# Mutating a minibinder against a bacterial integron gene cassette protein

Target, an integron gene cassette protein: MVSKFYSVNMDERQRLSEYVHLPVAVNVLQGIANGVYQNNEILRLEAQLKSQVAGTAFYIISRALILAESKGFINTDKIREKPTKPLTDKDLVYIGELYAGHVNSEIRENRDWPLEEVYSCRRRVLKALEASNEYQIVLWAAKRRKKEKQ

Starting binder: MRIDTKITTDGEDIVITLKLIDDEGNIVYLVAFVDGETLEILELPFFAEPASNRYSPETLIQLYKEILIDKVKEVVKELS

The predicted pose of the binder on its target:
């Protein structure tokens, strides 16, 4: 798996930087990082950000999460440093797709995987990271990538 | 209406993938994870591919949810 799957759109980061530090955004993003959020909070934050970044809700919110993590506006204390069991190569591909902001339907198409393989990866990765949702998987990847650059 | 069934494994889990195709060409999947030892249903993710803008994916899932869950239970009974 090549590191380009973890690339970040720098123009999007610039546009988001004016919003993700605001207390309302930080509160929602921190809740996601802790595994405690409601869909209506996600939809409200997405609505506020969609003038700056085009995409699905998952794309937009994951971009905001990555930026907030990199700037220290949220903490990732609830995100494990190491998986409880080894991740397979396919698991790492799945994580890379999520980090790129792709939802499960896009991952299925991009990788030409049977649908059950996508959900098997999801199930395995959530268990290994002790994560509650795909956003926490994105944050694990962001945390790992940040550590690797240091 | 047609329901295609595929049974695979993921480690010790049995994976039952159902593909429902209705008369309008809408597709709804259920990917059921079943414990290979106890035959307990562990997880039931749904995924929908609407044929048109008439129904949302969420509406299609709700429409066919019970039919697909009943089919999973039927398949599990046949495995026991």
């Amino acid at each position: 798996m090549v590191s380009k799957f973890y690339s970040v759109n720098m123009d999007e980061r610039q546009r988001l930087s004016e919003y993700v530090h605001l207390p309302v955004a930080v509160n929602v993003l921190q809740g996601i990082a802790n595994g405690v959020y409601q869909n209506n909070e996600i939809l409200r934050l997405e609505a506020q950000l969609k003038s700056q970044v085009a995409g699905t809700a998952f794309y937009i919110i994951s971009r905001a999460l990555i930026l907030a993590e990199s700037k220290g506006f949220i903490n990732t204390d609830k995100i494990r440093e190491k998986p409880t069991k080894p991740l397979t190569d396919k698991d790492l591909v799945y994580i890379g797709e999520l980090y790129a902001g792709h939802v499960n339907s896009e991952i299925r198409e991009n990788r030409d995987w049977p649908l059950e393989e996508v959900y098997s990866c999801r199930r395995r990765v959530l268990k290994a990271l002790e994560a509650s949702n795909e956003y926490q998987i994105v944050l694990w990847a962001a945390k790992r990538r940040k550590k690797e650059k240091q | 209406m047609r329901i295609d069934t595929k049974i695979t494994t993921d480690g010790e889990d049995i994976v039952i993938t159902l593909k429902l195709i209705d008369d309008e060409g809408n597709i709804v999947y259920l990917v059921a994870f079943v414990d290979g030892e106890t035959l307990e249903i562990l997880e039931l993710p749904f995924f929908a591919e609407p044929a048109s803008n008439r129904y949302s994916p969420e509406t299609l899932i709700q429409l066919y949810k019970e039919i697909l869950i009943d089919k999973v239970k039927e398949v599990v009974k046949e495995l026991s």

Every structure and binding effect described here is computed, not measured.

## Lys6Leu, Asp13Tyr, Phe47Val, Glu49Ala

The binder receives leucine in place of Lys6, tyrosine in place of Asp13 and alanine in place of Glu49, which form salt bridges with target Glu116, Arg123 and Arg108, respectively. Valine replaces Phe47, which rests on target Ser105 and Leu115.

The predicted affinity falls far below that of the starting design, our baseline. No reliable complex emerges, plausibly because three charge pairs disappear together.

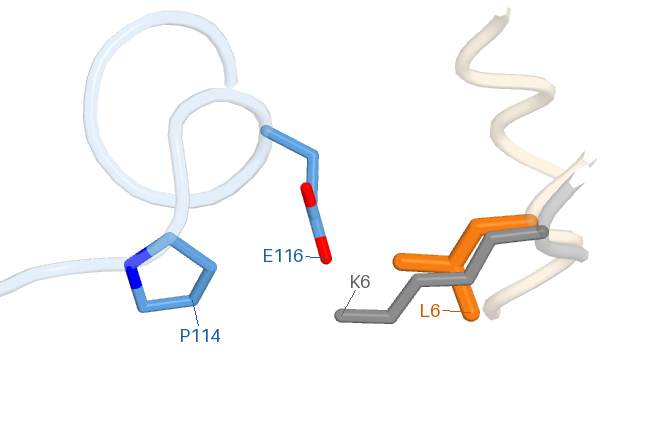
Leucine (orange) in place of Lys6 (gray), overlaid on the baseline pose, with target Pro114 and Glu116 (blue). These views use one predicted model apiece and draw its polar contacts as dashes; only those that persist from model to model count as bonds in the text.

## Thr17Asp, Pro45Ile

This mutant has aspartate in place of Thr17, which grazes target Glu116, and isoleucine in place of Pro45, which lies against target Tyr119.

It behaves in prediction as a severely compromised binder, with uncertain placement. The aspartate may repel target Glu116, or the branched isoleucine may fit poorly.

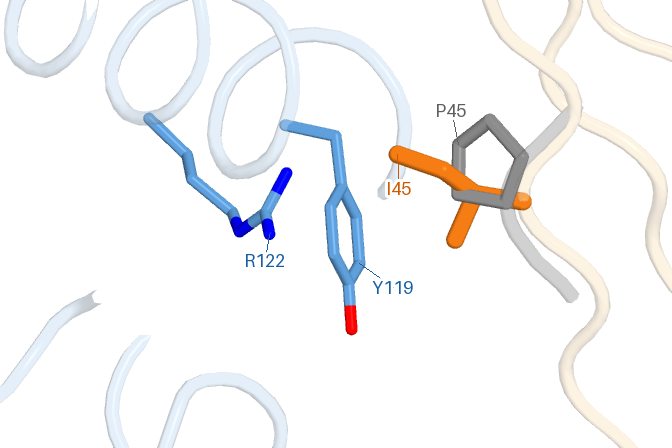
Isoleucine in place of Pro45, with target Tyr119 and Arg122.

## Asp13Pro, Leu42Val, Glu43Ser, Phe47Tyr

Proline in place of Asp13, valine in place of Leu42 and serine in place of Glu43 alter three partners of target Arg123; Glu43 also pairs with target Arg122. Tyrosine replaces Phe47 beside target Ser105 and Leu115.

So altered, the binder is expected to bind far less readily. Its position is unresolved, but removing two acids probably leaves the arginines poorly compensated.

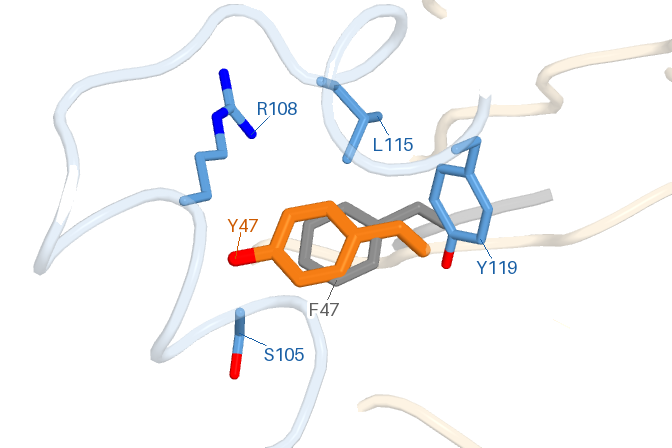
Tyrosine in place of Phe47, with target Ser105, Arg108, Leu115 and Tyr119.

## Thr17Ser, Leu42Phe, Glu43Arg, Phe46Ser

Here phenylalanine stands in place of Leu42 and arginine in place of Glu43, both neighbors of target Arg123. Serines replace Thr17 and Phe46, which brush target Glu116 and Tyr119, respectively.

Computed affinity turns out much lower, without a dependable pose. Repulsion between the new arginine and target Arg122 and Arg123 is a likely contributor.

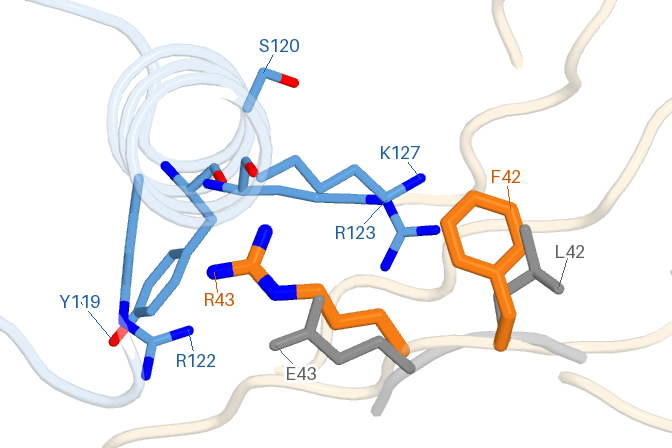
Arginine in place of Glu43 and phenylalanine in place of Leu42, overlaid beside target Tyr119, Ser120, Arg122, Arg123 and Lys127.

## Asp13Asn, Leu42Pro, Glu43Asp

Asparagine in place of Asp13, proline in place of Leu42 and aspartate in place of Glu43 again change residues touching target Arg123.

With these, the modelled binder grips far worse and cannot be placed reliably. Proline may distort the strand, while the shorter aspartate keeps its charge but may lack reach.

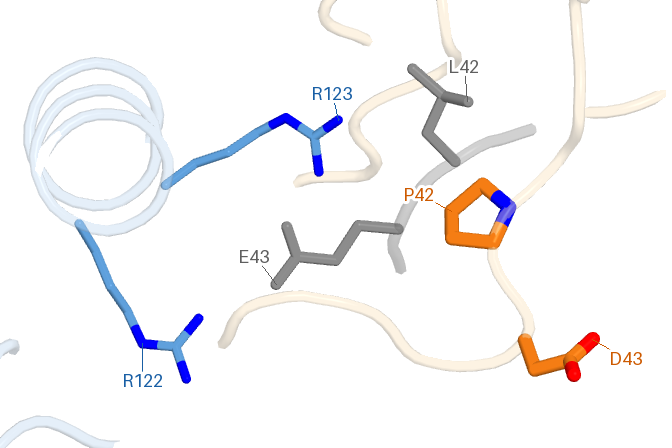
Aspartate in place of Glu43 and proline in place of Leu42, overlaid beside target Arg122 and Arg123.

## Lys6Tyr, Tyr29Met, Phe33Tyr, Phe47Leu

Methionine goes in place of Tyr29, which hydrogen-bonds to target Arg108, and tyrosine in place of Phe33, which covers target Tyr119, Ser120 and Arg123. Tyrosine also replaces Lys6, the partner of target Glu116, and leucine replaces Phe47 against target Ser105 and Leu115.

This mutant is predicted to lose much of its affinity. No trustworthy arrangement remains, perhaps because polar contacts and aromatic packing are disturbed together.

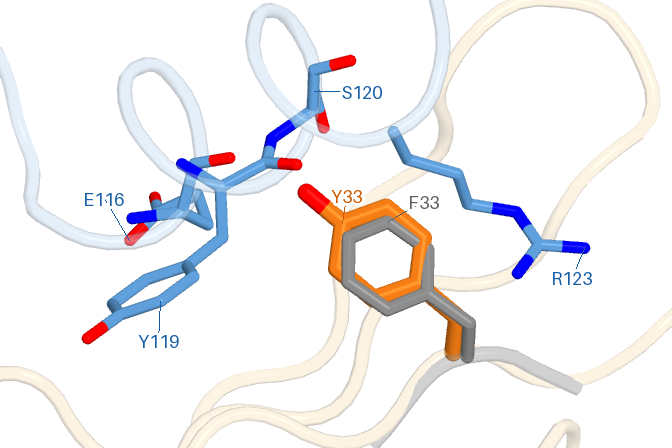
Tyrosine in place of Phe33, overlaid beside target Glu116, Tyr119, Ser120 and Arg123.

## Thr8Asn, Asp10Gln

Next come asparagine in place of Thr8, which skims target Glu116, and glutamine in place of Asp10, which pairs with target Arg124.

The computed affinity trails the baseline's. Binder Asn8 hydrogen-bonds to target Glu116, while binder Gln10 hydrogen-bonds to target Glu117 and touches Ser120. These gains apparently cannot repay the lost salt bridge and the lost packing of binder Lys6 against target Glu116.

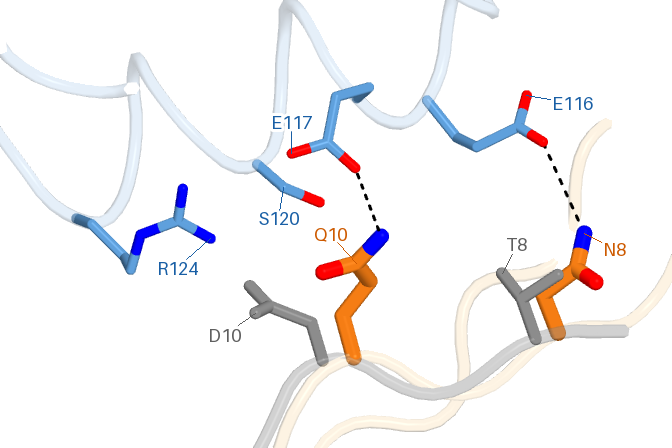
Glutamine in place of Asp10 and asparagine in place of Thr8, with target Glu116, Glu117, Ser120 and Arg124.

## Thr8Asn, Val15Ile, Glu43Lys, Phe46Leu

Lysine in place of Glu43 changes the partner of target Arg122 and Arg123. Lighter contacts change too: asparagine replaces Thr8 and isoleucine replaces Val15 near target Glu116, and leucine replaces Phe46 near target Tyr119.

The mutant is modelled as a much weaker binder with no clear docking position. Charge reversal facing the arginines is again the leading suspect.

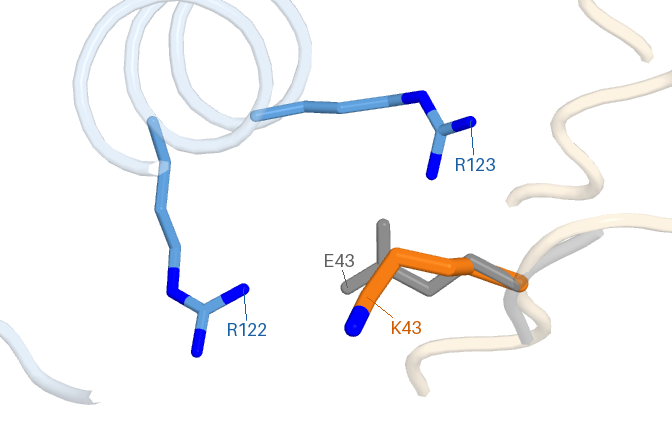
Lysine in place of Glu43, overlaid beside target Arg122 and Arg123.

## Asp13Glu, Phe47Gln, Arg54Lys

Consider glutamate in place of Asp13, which pairs with target Arg123, and glutamine in place of Phe47, which contacts target Ser105 and Leu115. Lysine replaces Arg54, a loop residue without lasting target contact.

The binder is now predicted to bind more readily, and becomes the baseline. Its Glu13 reaches both target Arg123 and Lys127. Its Gln47 lies against target Ser105, hydrogen-bonding to that residue's backbone and to target Tyr119. Either the longer acid or the new amide could explain the gain.

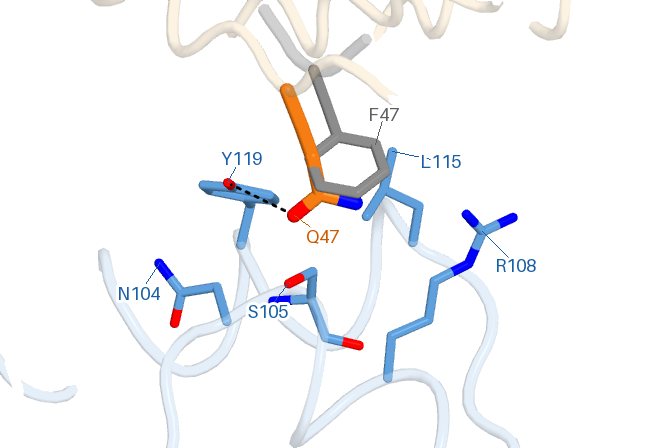
Glutamine in place of Phe47, with target Asn104, Ser105, Arg108, Leu115 and Tyr119.

## Asp10Ser, Glu13Lys, Tyr29His, Phe33Leu

Serine in place of Asp10 and lysine in place of Glu13 change the acids facing target Arg123, Arg124 and Lys127. Histidine replaces Tyr29 against target Arg108 and Leu115, and leucine replaces Phe33 against target Tyr119, Ser120 and Arg123.

Predicted affinity turns out far lower, and the complex is uncertain. Poorer charge matching and smaller packing surfaces may both contribute.

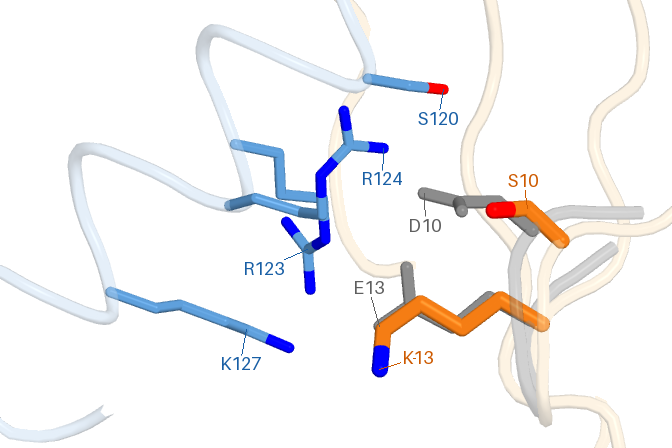
Serine in place of Asp10 and lysine in place of Glu13, overlaid beside target Ser120, Arg123, Arg124 and Lys127.

## Glu37Lys, Pro45Asn

This mutant carries lysine in place of Glu37, a loop residue with no regular target partner, and asparagine in place of Pro45, which touches target Tyr119.

The modelled binder grips better, so both mutations join the baseline. Its Asn45 still touches target Tyr119, while its Gln47 loses the hydrogen bond there. The contacts do not explain the gain; restoring a backbone NH may suit the strand.

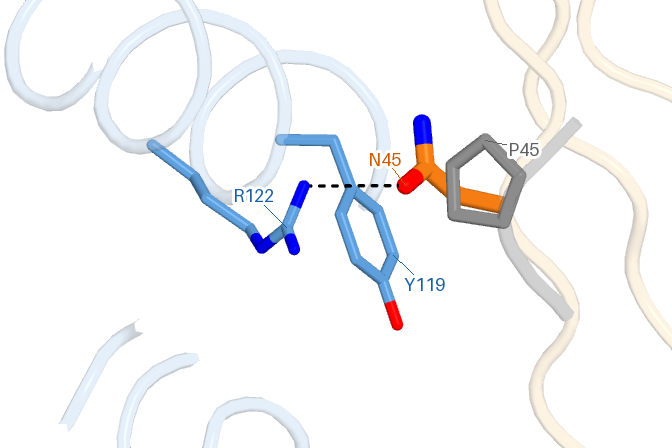
Asparagine in place of Pro45, with target Tyr119 and Arg122.

## Asp4Glu, Leu44Glu, Lys65Arg, Val72Ala

The binder takes glutamates in place of Asp4 and Leu44 on its strands, with arginine in place of Lys65 and alanine in place of Val72 on its helix. None of these positions consistently touches the target.

This mutant is expected to gain affinity and becomes the baseline. The new residues make no lasting contacts either, so any explanation, such as added negative charge attracting the basic site, is tentative.

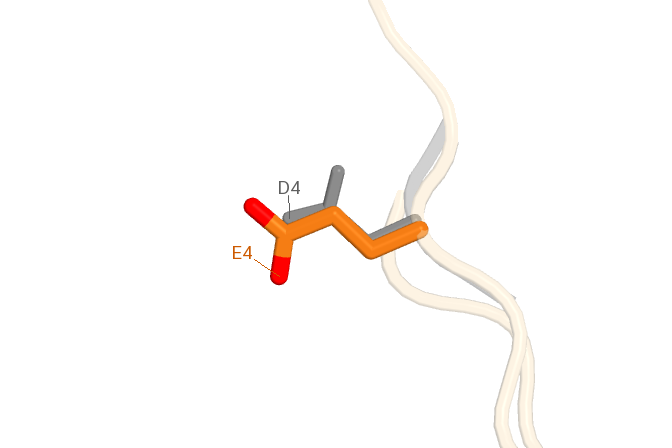
Glutamate in place of Asp4, with no target residue close enough to show.

## Glu13Asp, Val31Ser, Glu43Leu

Aspartate in place of Glu13 and leucine in place of Glu43 alter the acids serving target Arg122, Arg123 and Lys127. Serine replaces Val31, which nestles against target Leu115, Glu116 and Tyr119.

The computed affinity trails the baseline's by a wide margin. Without a credible pose, we can only infer a cost from losing nonpolar packing and salt bridges.

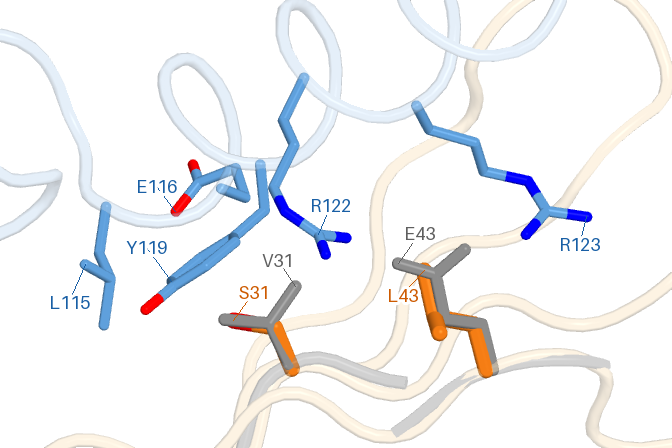
Leucine in place of Glu43 and serine in place of Val31, overlaid beside target Leu115, Glu116, Tyr119, Arg122 and Arg123.

## Asp10Glu, Glu13Ile, Glu43Gln

Glutamate in place of Asp10 lengthens the partner of target Arg124. Isoleucine in place of Glu13 and glutamine in place of Glu43 change both acids paired with target Arg123.

In prediction, this is a badly weakened binder of uncertain orientation. Glutamine preserves roughly the shape of glutamate, suggesting that charge matters, although the accompanying mutations could also be responsible.

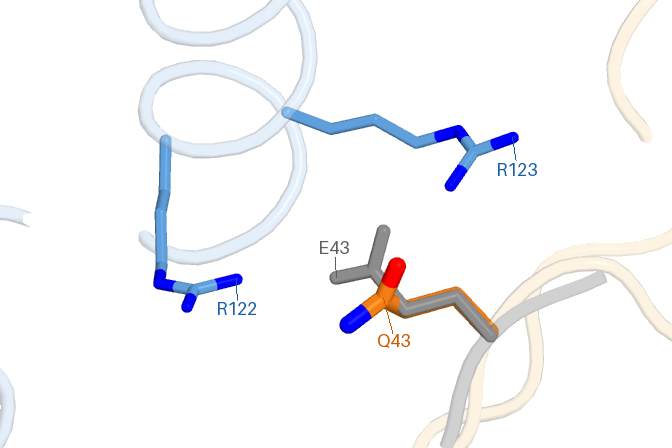
Glutamine in place of Glu43, overlaid beside target Arg122 and Arg123.

## Leu42Arg, Gln47Ile

Arginine goes in place of Leu42, now only grazing target Arg123. Isoleucine goes in place of Gln47, which in this baseline touches target Ser105 and hydrogen-bonds to target Arg108.

The binder is predicted to bind about as before, and the baseline stays. Its Arg42 remains peripheral. Its Ile47 meets target Tyr119, perhaps offsetting the lost hydrogen bond and the lost packing of binder Tyr29 and Val31 against target Arg108 and Tyr119, respectively.

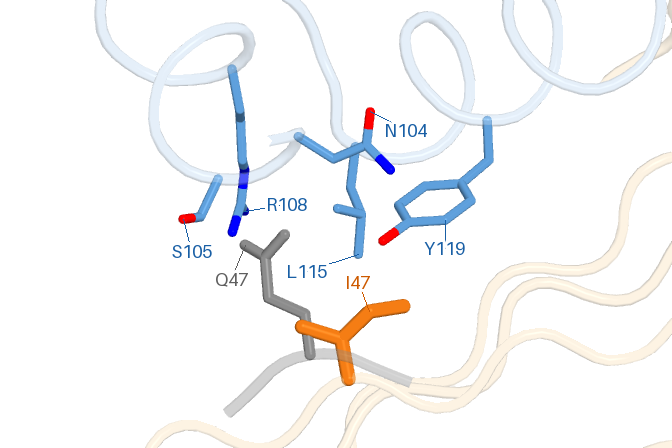
Isoleucine in place of Gln47, with target Asn104, Ser105, Arg108, Leu115 and Tyr119.

## Glu13Lys, Tyr29Lys, Leu42Ile

Lysines stand in place of Glu13, which bridges target Arg123 and Lys127, and Tyr29, which contacts target Arg108 and Leu115. Isoleucine replaces Leu42 near target Arg123.

Computed affinity turns out far lower, with no convincing complex. Both lysines would face positive charges, making repulsion a plausible cause.

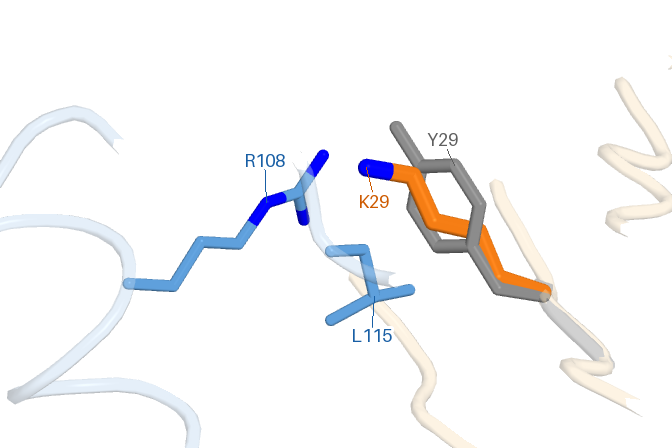
Lysine in place of Tyr29, overlaid beside target Arg108 and Leu115.

## What the target wants

The best design, predicted to bind far better than the start, combines Glu13, Gln47 and Lys54 with Lys37 and Asn45, then Glu4, Glu44, Arg65 and Ala72.

Final binder: MRIETKITTDGEEIVITLKLIDDEGNIVYLVAFVDGKTLEILEENFQAEPASNKYSPETLIQLYREILIDKAKEVVKELS

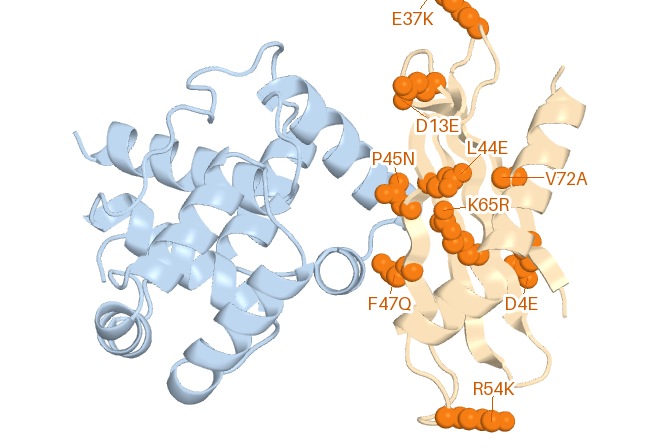
The final complex, with the target pale blue, the binder pale orange and mutated side chains as orange spheres.

The predictions favor a sheet with a nonpolar center, where binder Tyr29, Val31 and Phe33 together cover target Leu115 and Tyr119. Complementary charges surround it: binder Asp10 meets target Arg124, Glu13 meets target Arg123 and Lys127, Glu43 meets target Arg122 and Arg123, Glu49 meets target Arg108, and Lys6 meets target Glu116. Amides suit binder positions 45 and 47, although 47 can also accommodate isoleucine.

Because the mutations come in groups, individual preferences remain inferences. Overall, the predictions argue against neutralizing or reversing the interface acids, trading salt bridges for neutral hydrogen bonds, and making the central side chains smaller or more polar.